Biochemist: What surface does the binder cover on this target, a 2Fe-2S ferredoxin-type domain-containing protein from Actinomycetes? Here are the starting sequences.

Target: MQQPGGDNVTVTVQPKGIVLDVARGQSVYEAAVEQSVRWPTTCEGMGTCHMCFMSVIEGAEHLNSVEPFEAEGLEAVLDPVNEGTLRLACQARPVGDLVVVKRGVRKTA

Starting binder, a 93-residue minibinder: SNKYLFLYLYFFLRAQSERAGEAMLQFMRQNPDMTDEAMLEFIKQFVRNNPQFAEPLYRFFKKLLDEIKDDDPEEAELIRQIIEFLREFLESQ

Co-folded model of the target and the binder:
Amino acid sequence: MQQPGGDNVTVTVQPKGIVLDVARGQSVYEAAVEQSVRWPTTCEGMGTCHMCFMSVIEGAEHLNSVEPFEAEGLEAVLDPVNEGTLRLACQARPVGDLVVVKRGVRKTA
Amino acid sequence: SNKYLFLYLYFFLRAQSERAGEAMLQFMRQNPDMTDEAMLEFIKQFVRNNPQFAEPLYRFFKKLLDEIKDDDPEEAELIRQIIEFLREFLESQ
């Protein structure tokens, strides 16, 4: 078992159970790309994009603060949509393990 | 559940115009069950009242289908119905 609070943390992406190793300072989205995991988006990484949204169902306290850009898009859709914290994978930089939900996440051939 | 599909649609419409985003938010609040029938009805009425969105929505849903079809066959089926409506709408213009 890895040390708690080590250099990398584990993000588990449900429903498929895909596991990402995320380095300190790395976003969940960046880790996915680096590890050949497709994270659904329709903006193709071209700019600020809310399509990378995910529900954080465990470990939300391990995430960096929500900045104004991220908050602007997410606060309008609070709570009936998810039972956890809604975050953008491209902005989420964990310092501890997470469990998140995002449909369509898959390993690429 | 269609909750993720409603979020994708909301963020897409919000990016197109503030007014379109607001219309989607009102719809979500008025339809907390977020059923397939409610979503399809929203799309039909929105597009009939705002035909300039038909082509952007068509392209959006085609791309979204490719992203999620293997993960959620029920959502994929709803998206196919939306695409079919949009195709027919665009051909009738």

Structural biologist: It covers a hydrophobic patch around the target's Met51, Phe53 and Val77, and a basic edge that includes Lys16, Arg38, Arg103 and Arg106. The binder's first helix lies on the patch, while acidic residues in and after its fourth helix face the edge. All structures and outcomes here are computed, and no affinity is measured. Each design is compared with the parent sequence, meaning the best one so far.

Biochemist: What happens with arginine in place of Lys3 and threonine in place of Tyr8, in the binder's first helix?

Structural biologist: Predicted affinity is essentially unchanged. Position 3 trades packing against the target's Pro80 and Val81 for a salt bridge to Asp79 and a hydrogen bond to the Val77 backbone. Threonine still touches the target's Met51, but gives up Phe53 and a hydrogen bond to Lys102. Gains and losses may cancel, and neither change is kept.

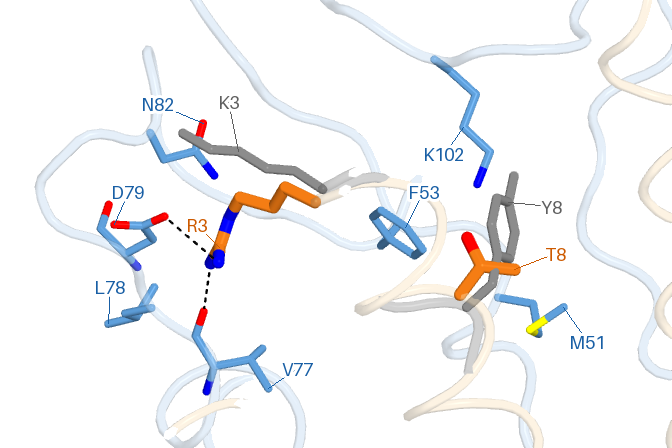
Arginine in place of Lys3 and threonine in place of Tyr8 near target Met51, Phe53 and Asp79, with old side chains gray, new ones orange and target residues blue. The close-ups each come from a single predicted structure, whose polar contacts are dashed; only those that persist from model to model count as bonds in the text.

Biochemist: And serine in place of Leu7, with arginine in place of Phe11, on the same binder helix?

Structural biologist: Predicted affinity decreases sharply, and no reliable complex emerges. In the parent sequence, the leucine rests on the target's Phe53, Val77, Val81 and Leu86, and the phenylalanine on His50, Met51, Phe53 and Gly73. Polar replacements probably suit this greasy surface poorly, though their effects cannot be separated.

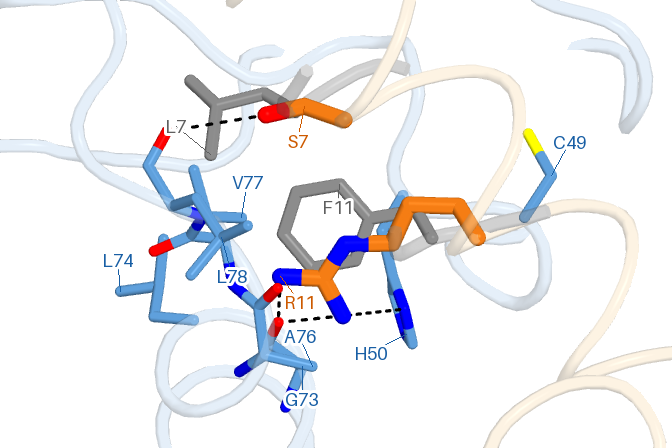
Serine in place of Leu7 and arginine in place of Phe11, near target His50, Gly73 and Val77.

Biochemist: What about valine in place of the binder's Tyr8?

Structural biologist: It leaves predicted affinity about level and is not retained. Valine keeps the contacts with the target's Met51 and Phe53 but loses the hydrogen bond to Lys102, suggesting that the ring and hydroxyl add little.

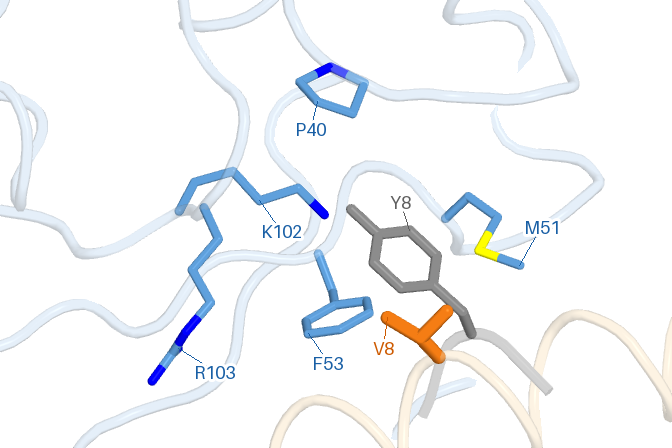
Valine in place of Tyr8, beside target Met51, Phe53 and Lys102.

Biochemist: In the binder's second helix, what does leucine in place of Arg29 do?

Structural biologist: Predicted affinity hardly moves, so arginine stays. It only grazes the target's Ala76, whereas leucine leans on Pro80. That peripheral contact seems to be worth little.

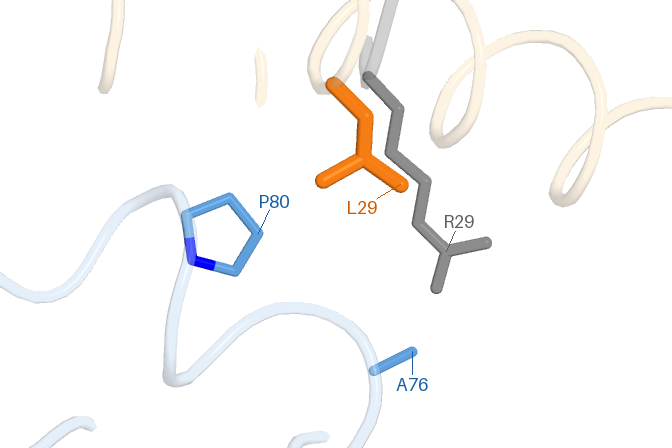
Leucine in place of Arg29, with target Ala76 and Pro80.

Biochemist: How does arginine in place of Tyr10 fare, in the binder's first helix?

Structural biologist: Predicted affinity decreases. The tyrosine lies against the target's Val77, while arginine merely brushes Ala76. A flexible, charged side chain probably covers the valine less well than a ring does.

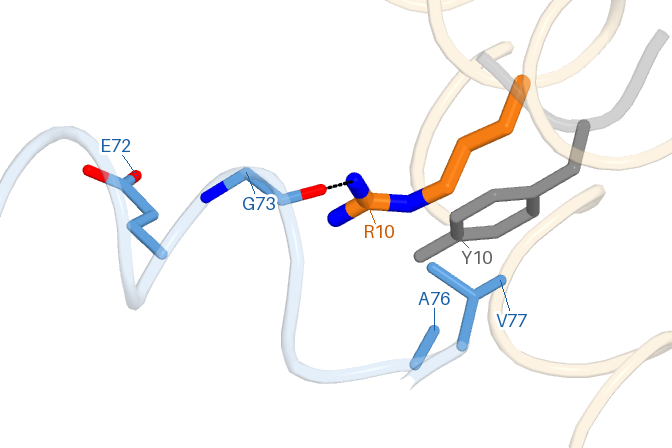
Arginine in place of Tyr10, near target Ala76 and Val77.

Biochemist: What about alanine in place of Leu25 and aspartate in place of Glu67, in the binder's second and fourth helices?

Structural biologist: There is no clear shift in predicted affinity, and the parent sequence stands. Alanine loses most of the contact with the target's Ala76. Aspartate, though shorter than glutamate, preserves the salt bridges to the target's Arg38 and Arg106 and the packing against Pro40.

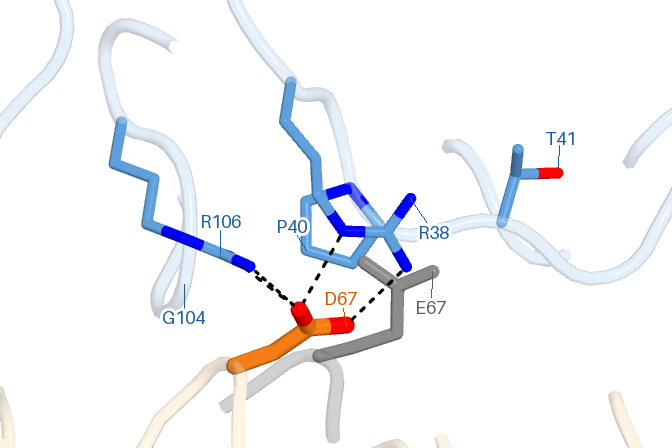
Aspartate in place of Glu67, with target Arg38, Pro40 and Arg106.

Biochemist: Suppose the binder has methionine in place of Leu7, glutamine in place of Arg14 and leucine in place of Met28?

Structural biologist: That design's predicted affinity decreases. Methionine stays on the target's hydrophobic patch, exchanging Val81 for Pro80. Glutamine forfeits the salt bridge to the target's Glu72, and position 28, in the second helix, loses its faint contact with Val77 and Val81. Any of these could contribute.

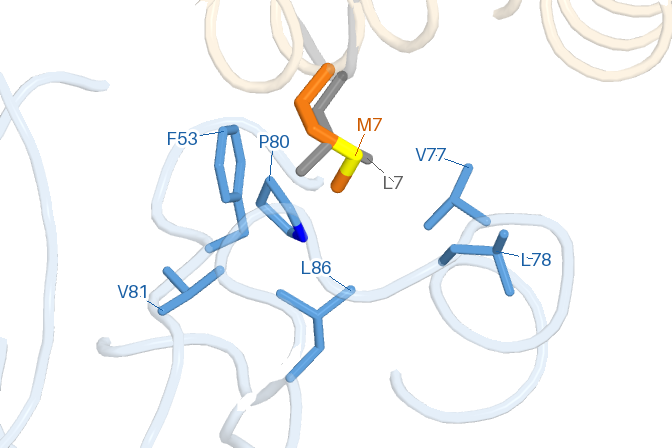
Methionine in place of Leu7, among target Phe53, Val77, Pro80 and Leu86.

Biochemist: And lysine in place of Glu67, with glycine in place of Ile68, in the binder's fourth helix?

Structural biologist: A large decrease in predicted affinity follows, with no dependable binding arrangement. Lysine puts positive charge where glutamate pairs with the target's Arg38 and Arg106, so repulsion is plausible. The isoleucine only skims the target's Arg103 and Gly104, but glycine could also loosen the helix.

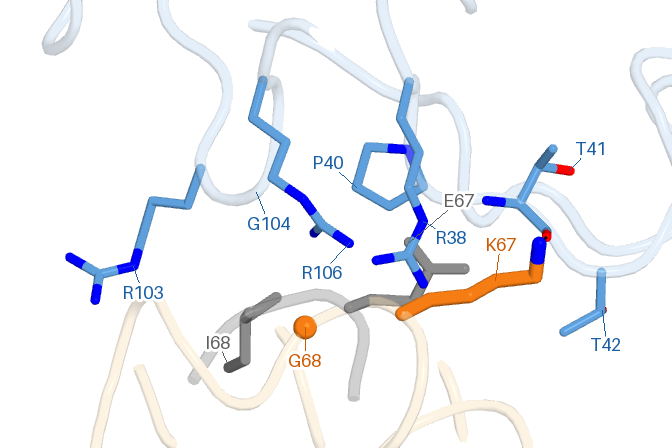
Lysine in place of Glu67 and glycine in place of Ile68, near target Arg38, Arg103 and Arg106.

Biochemist: What comes of leucine in place of Tyr4, tryptophan in place of Phe11 and valine in place of Ile68 in the binder?

Structural biologist: Predicted affinity decreases steeply, and the binder's placement becomes uncertain. The first-helix tyrosine normally lies against the target's Phe53, Val101 and Arg103, and hydrogen-bonds to Ser55 and the Val101 backbone. Leucine cannot make those bonds, and tryptophan may crowd the space by the target's His50 and Gly73. No single change can be blamed.

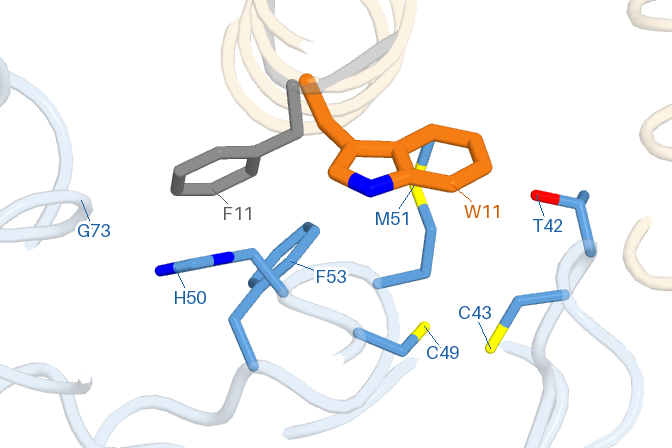
Tryptophan in place of Phe11, laid onto the parent sequence's pose near target His50, Phe53 and Gly73.

Biochemist: What if the binder has lysine in place of Glu67, methionine in place of Ile68 and, in its fifth helix, phenylalanine in place of Glu75?

Structural biologist: The decrease in predicted affinity is large, and no trustworthy complex forms. Beyond reversing the charge facing the target's Arg38 and Arg106, this removes an acid that pairs with Arg103. The basic edge probably needs negative partners, although methionine may play a part too.

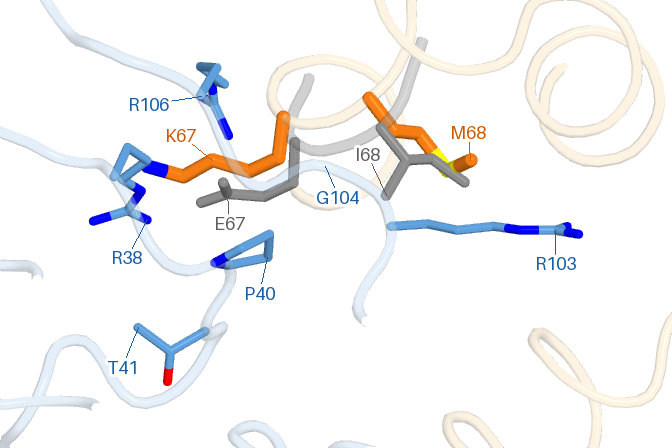
Lysine in place of Glu67 and methionine in place of Ile68, laid onto the parent sequence's pose near target Arg38, Arg103 and Arg106.

Biochemist: What about aspartate in place of Tyr8, in the binder's first helix?

Structural biologist: Predicted affinity increases, making this the parent sequence. Aspartate gives up the target's Met51 and Lys102, still touches Phe53, and forms a salt bridge with Arg103. The binder's Asp72 loses its own bridge to that arginine, and its Glu67 loses the one to the target's Arg106. Since valine makes no real difference here, charge is a likelier explanation than smaller size.

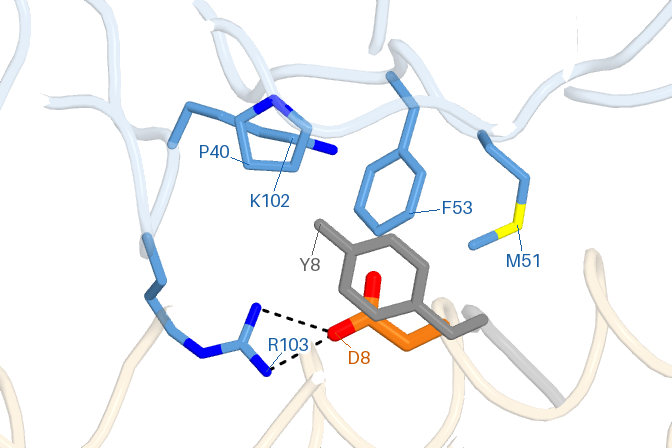
Aspartate in place of Tyr8, beside target Met51, Phe53 and Arg103.

Biochemist: How does the binder fare with arginine in place of Tyr4, histidine in place of the loop residue Pro32 and arginine in place of Glu75?

Structural biologist: Predicted affinity decreases greatly, leaving no convincing complex. The tyrosine and glutamate both contact the target's Arg103, so arginines there may repel it. The proline has no lasting target contact, though replacing it could affect the fold.

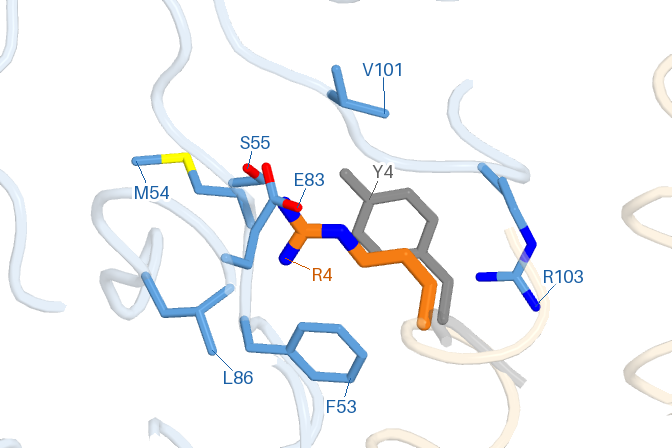
Arginine in place of Tyr4, laid onto the parent sequence's pose near target Ser55, Val101 and Arg103.

Biochemist: And glutamine in place of Lys62, aspartate in place of Glu67 and alanine in place of Ile79, in the binder's fourth and fifth helices?

Structural biologist: Together they increase predicted affinity, and all are carried forward. Aspartate keeps the target's Arg38 and Pro40 and restores the bridge to Arg106. The other positions make no steady target contact before or after. Aspartate also appears in an earlier design with level predicted affinity, so it cannot simply take the credit.

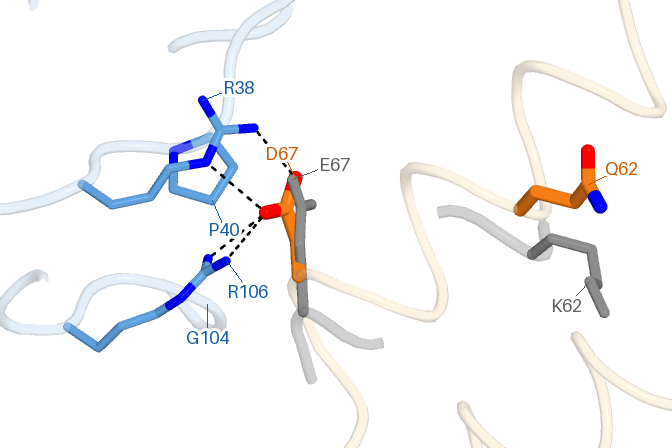
Aspartate in place of Glu67 and glutamine in place of Lys62, with target Arg38, Pro40 and Arg106.

Biochemist: What about leucine in place of Lys3, methionine in place of Asp8 and tyrosine in place of Arg14, along the binder's first helix?

Structural biologist: Here predicted affinity decreases by a wide margin. Position 3 shifts from the target's Pro80 to Val81. Methionine touches the target's Met51 and Phe53 but loses the bridge to Arg103, and tyrosine loses a light contact around Glu72. The missing acid may matter, but it is not isolated.

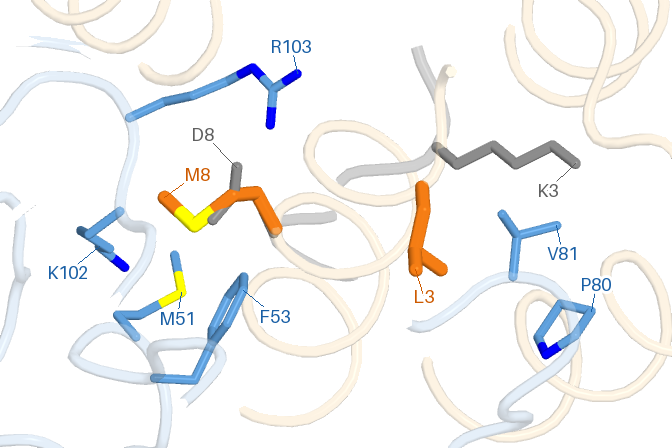
Methionine in place of Asp8 and leucine in place of Lys3, near target Phe53, Val81 and Arg103.

Biochemist: What do leucine in place of Met39 and leucine in place of Phe61 do, in the binder's third and fourth helices?

Structural biologist: They give an increase in predicted affinity and join the parent sequence. Neither position steadily touches the target, so direct contacts do not explain it. The helices may settle differently, since the binder's Tyr4, Met28 and Phe60 gain contacts with the target's Val101, Val77 and Thr42, respectively.

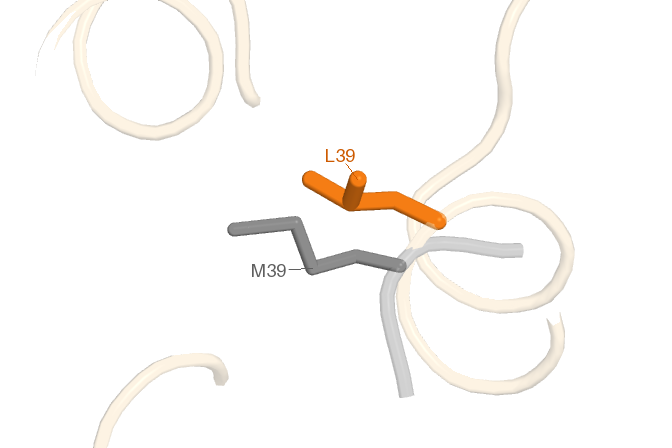
Leucine in place of Met39, with no target residue close enough to draw.

Biochemist: And aspartate in place of Leu7, in the binder's first helix?

Structural biologist: Predicted affinity decreases drastically, with no credible placement for the binder. Leucine now sits among the target's Phe53, Val77, Pro80 and Leu86. Burying a carboxylate there would cost its hydration without offering a charged partner, a likely reason for the result.

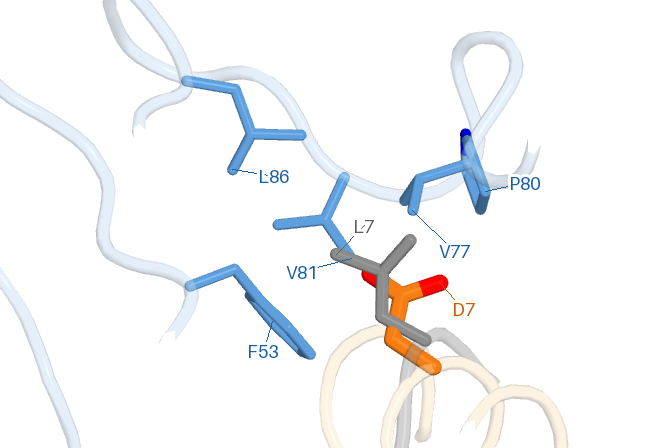
Aspartate in place of Leu7, among target Phe53, Val77, Pro80 and Leu86.

Biochemist: What about tryptophan in place of Tyr4, on that same binder helix?

Structural biologist: With it, predicted affinity increases, and it enters the parent sequence. Tyrosine hydrogen-bonds to the target's Ser55 and touches Val81, Val101 and Arg103. Tryptophan drops that bond and Val81, but spreads across Phe53, Ser55, Pro80, Val101 and Arg103. Broader aromatic packing apparently outweighs the hydrogen bond.

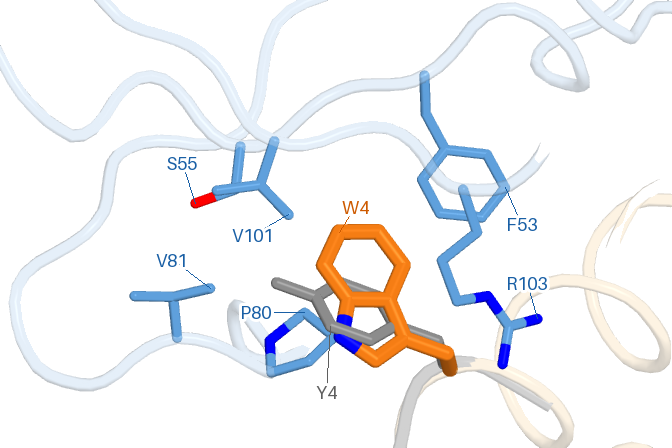
Tryptophan in place of Tyr4, against target Phe53, Ser55, Pro80, Val101 and Arg103.

Biochemist: What follows from isoleucine in place of Leu5 and threonine in place of Glu75, in the binder's first and fifth helices?

Structural biologist: The pair decreases predicted affinity. Position 5 loses a slight contact with the target's Arg103, and position 75 loses its salt bridge to it. The binder's Asp8 and Asp71 let go of that arginine too, suggesting that the network around it is disrupted, though either change could be responsible.

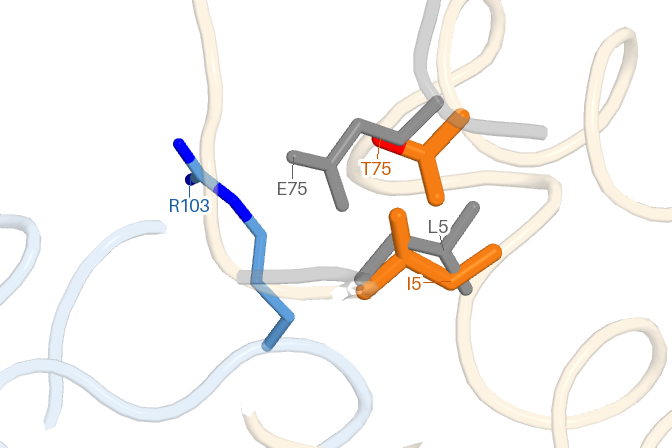
Threonine in place of Glu75 and isoleucine in place of Leu5, with target Arg103.

Biochemist: And tyrosine in place of Phe11, in the binder's first helix?

Structural biologist: Predicted affinity decreases substantially. The ring keeps the target's His50, Phe53 and Gly73, swaps Leu74 for Met51, and even adds a hydrogen bond to the Gly73 backbone, while the binder's Trp4 slips off Pro80. These contacts do not explain so large an effect, but the site may be too snug or nonpolar for a hydroxyl.

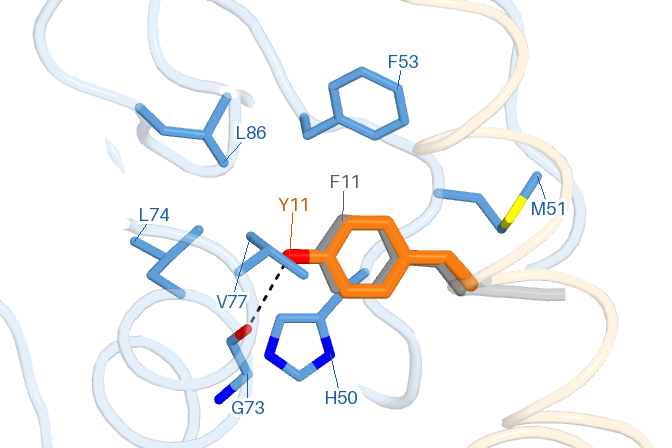
Tyrosine in place of Phe11, among target His50, Met51, Phe53, Gly73 and Leu74.

Biochemist: Which design is best overall?

Structural biologist: It carries tryptophan in place of Tyr4, aspartate in place of Tyr8, leucine in place of Met39, leucine in place of Phe61, glutamine in place of Lys62, aspartate in place of Glu67 and alanine in place of Ile79. Its predicted affinity is far above the starting binder's, and its interface is modelled with confidence.

Its sequence is: SNKWLFLDLYFFLRAQSERAGEAMLQFMRQNPDMTDEALLEFIKQFVRNNPQFAEPLYRFLQKLLDDIKDDDPEEAELARQIIEFLREFLESQ

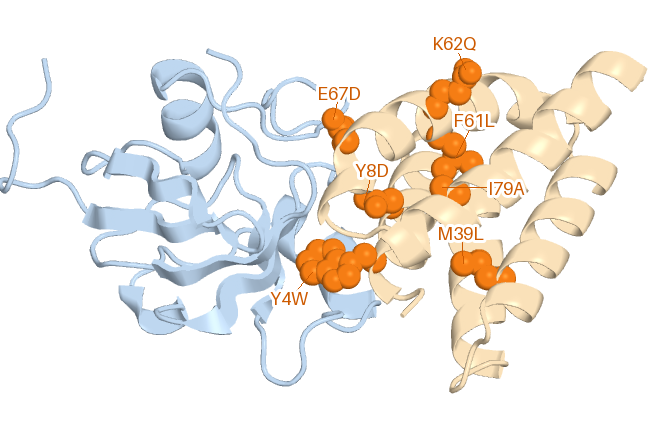
The whole final complex, with the target pale blue, the binder pale orange and side chains that differ from the start as orange spheres.

Biochemist: So what does this target want from a binder?

Structural biologist: The predictions favor a nonpolar face on the binder's first helix, covering the target's Phe53 and Val77: a broad aromatic such as tryptophan at 4, leucine at 7, tyrosine at 10 and phenylalanine at 11. For the basic edge they favor acids, at binder positions 8 and 75 facing the target's Arg103, and at 67 facing Arg38 and Arg106. The binder's Asp71 and Asp72 also pair with that edge, though neither is varied.

They argue against burying charge at binder position 7, putting arginine at 10 or adding even a hydroxyl at 11. Positive side chains facing the target's arginines also look unfavorable, although that evidence comes only from combined changes.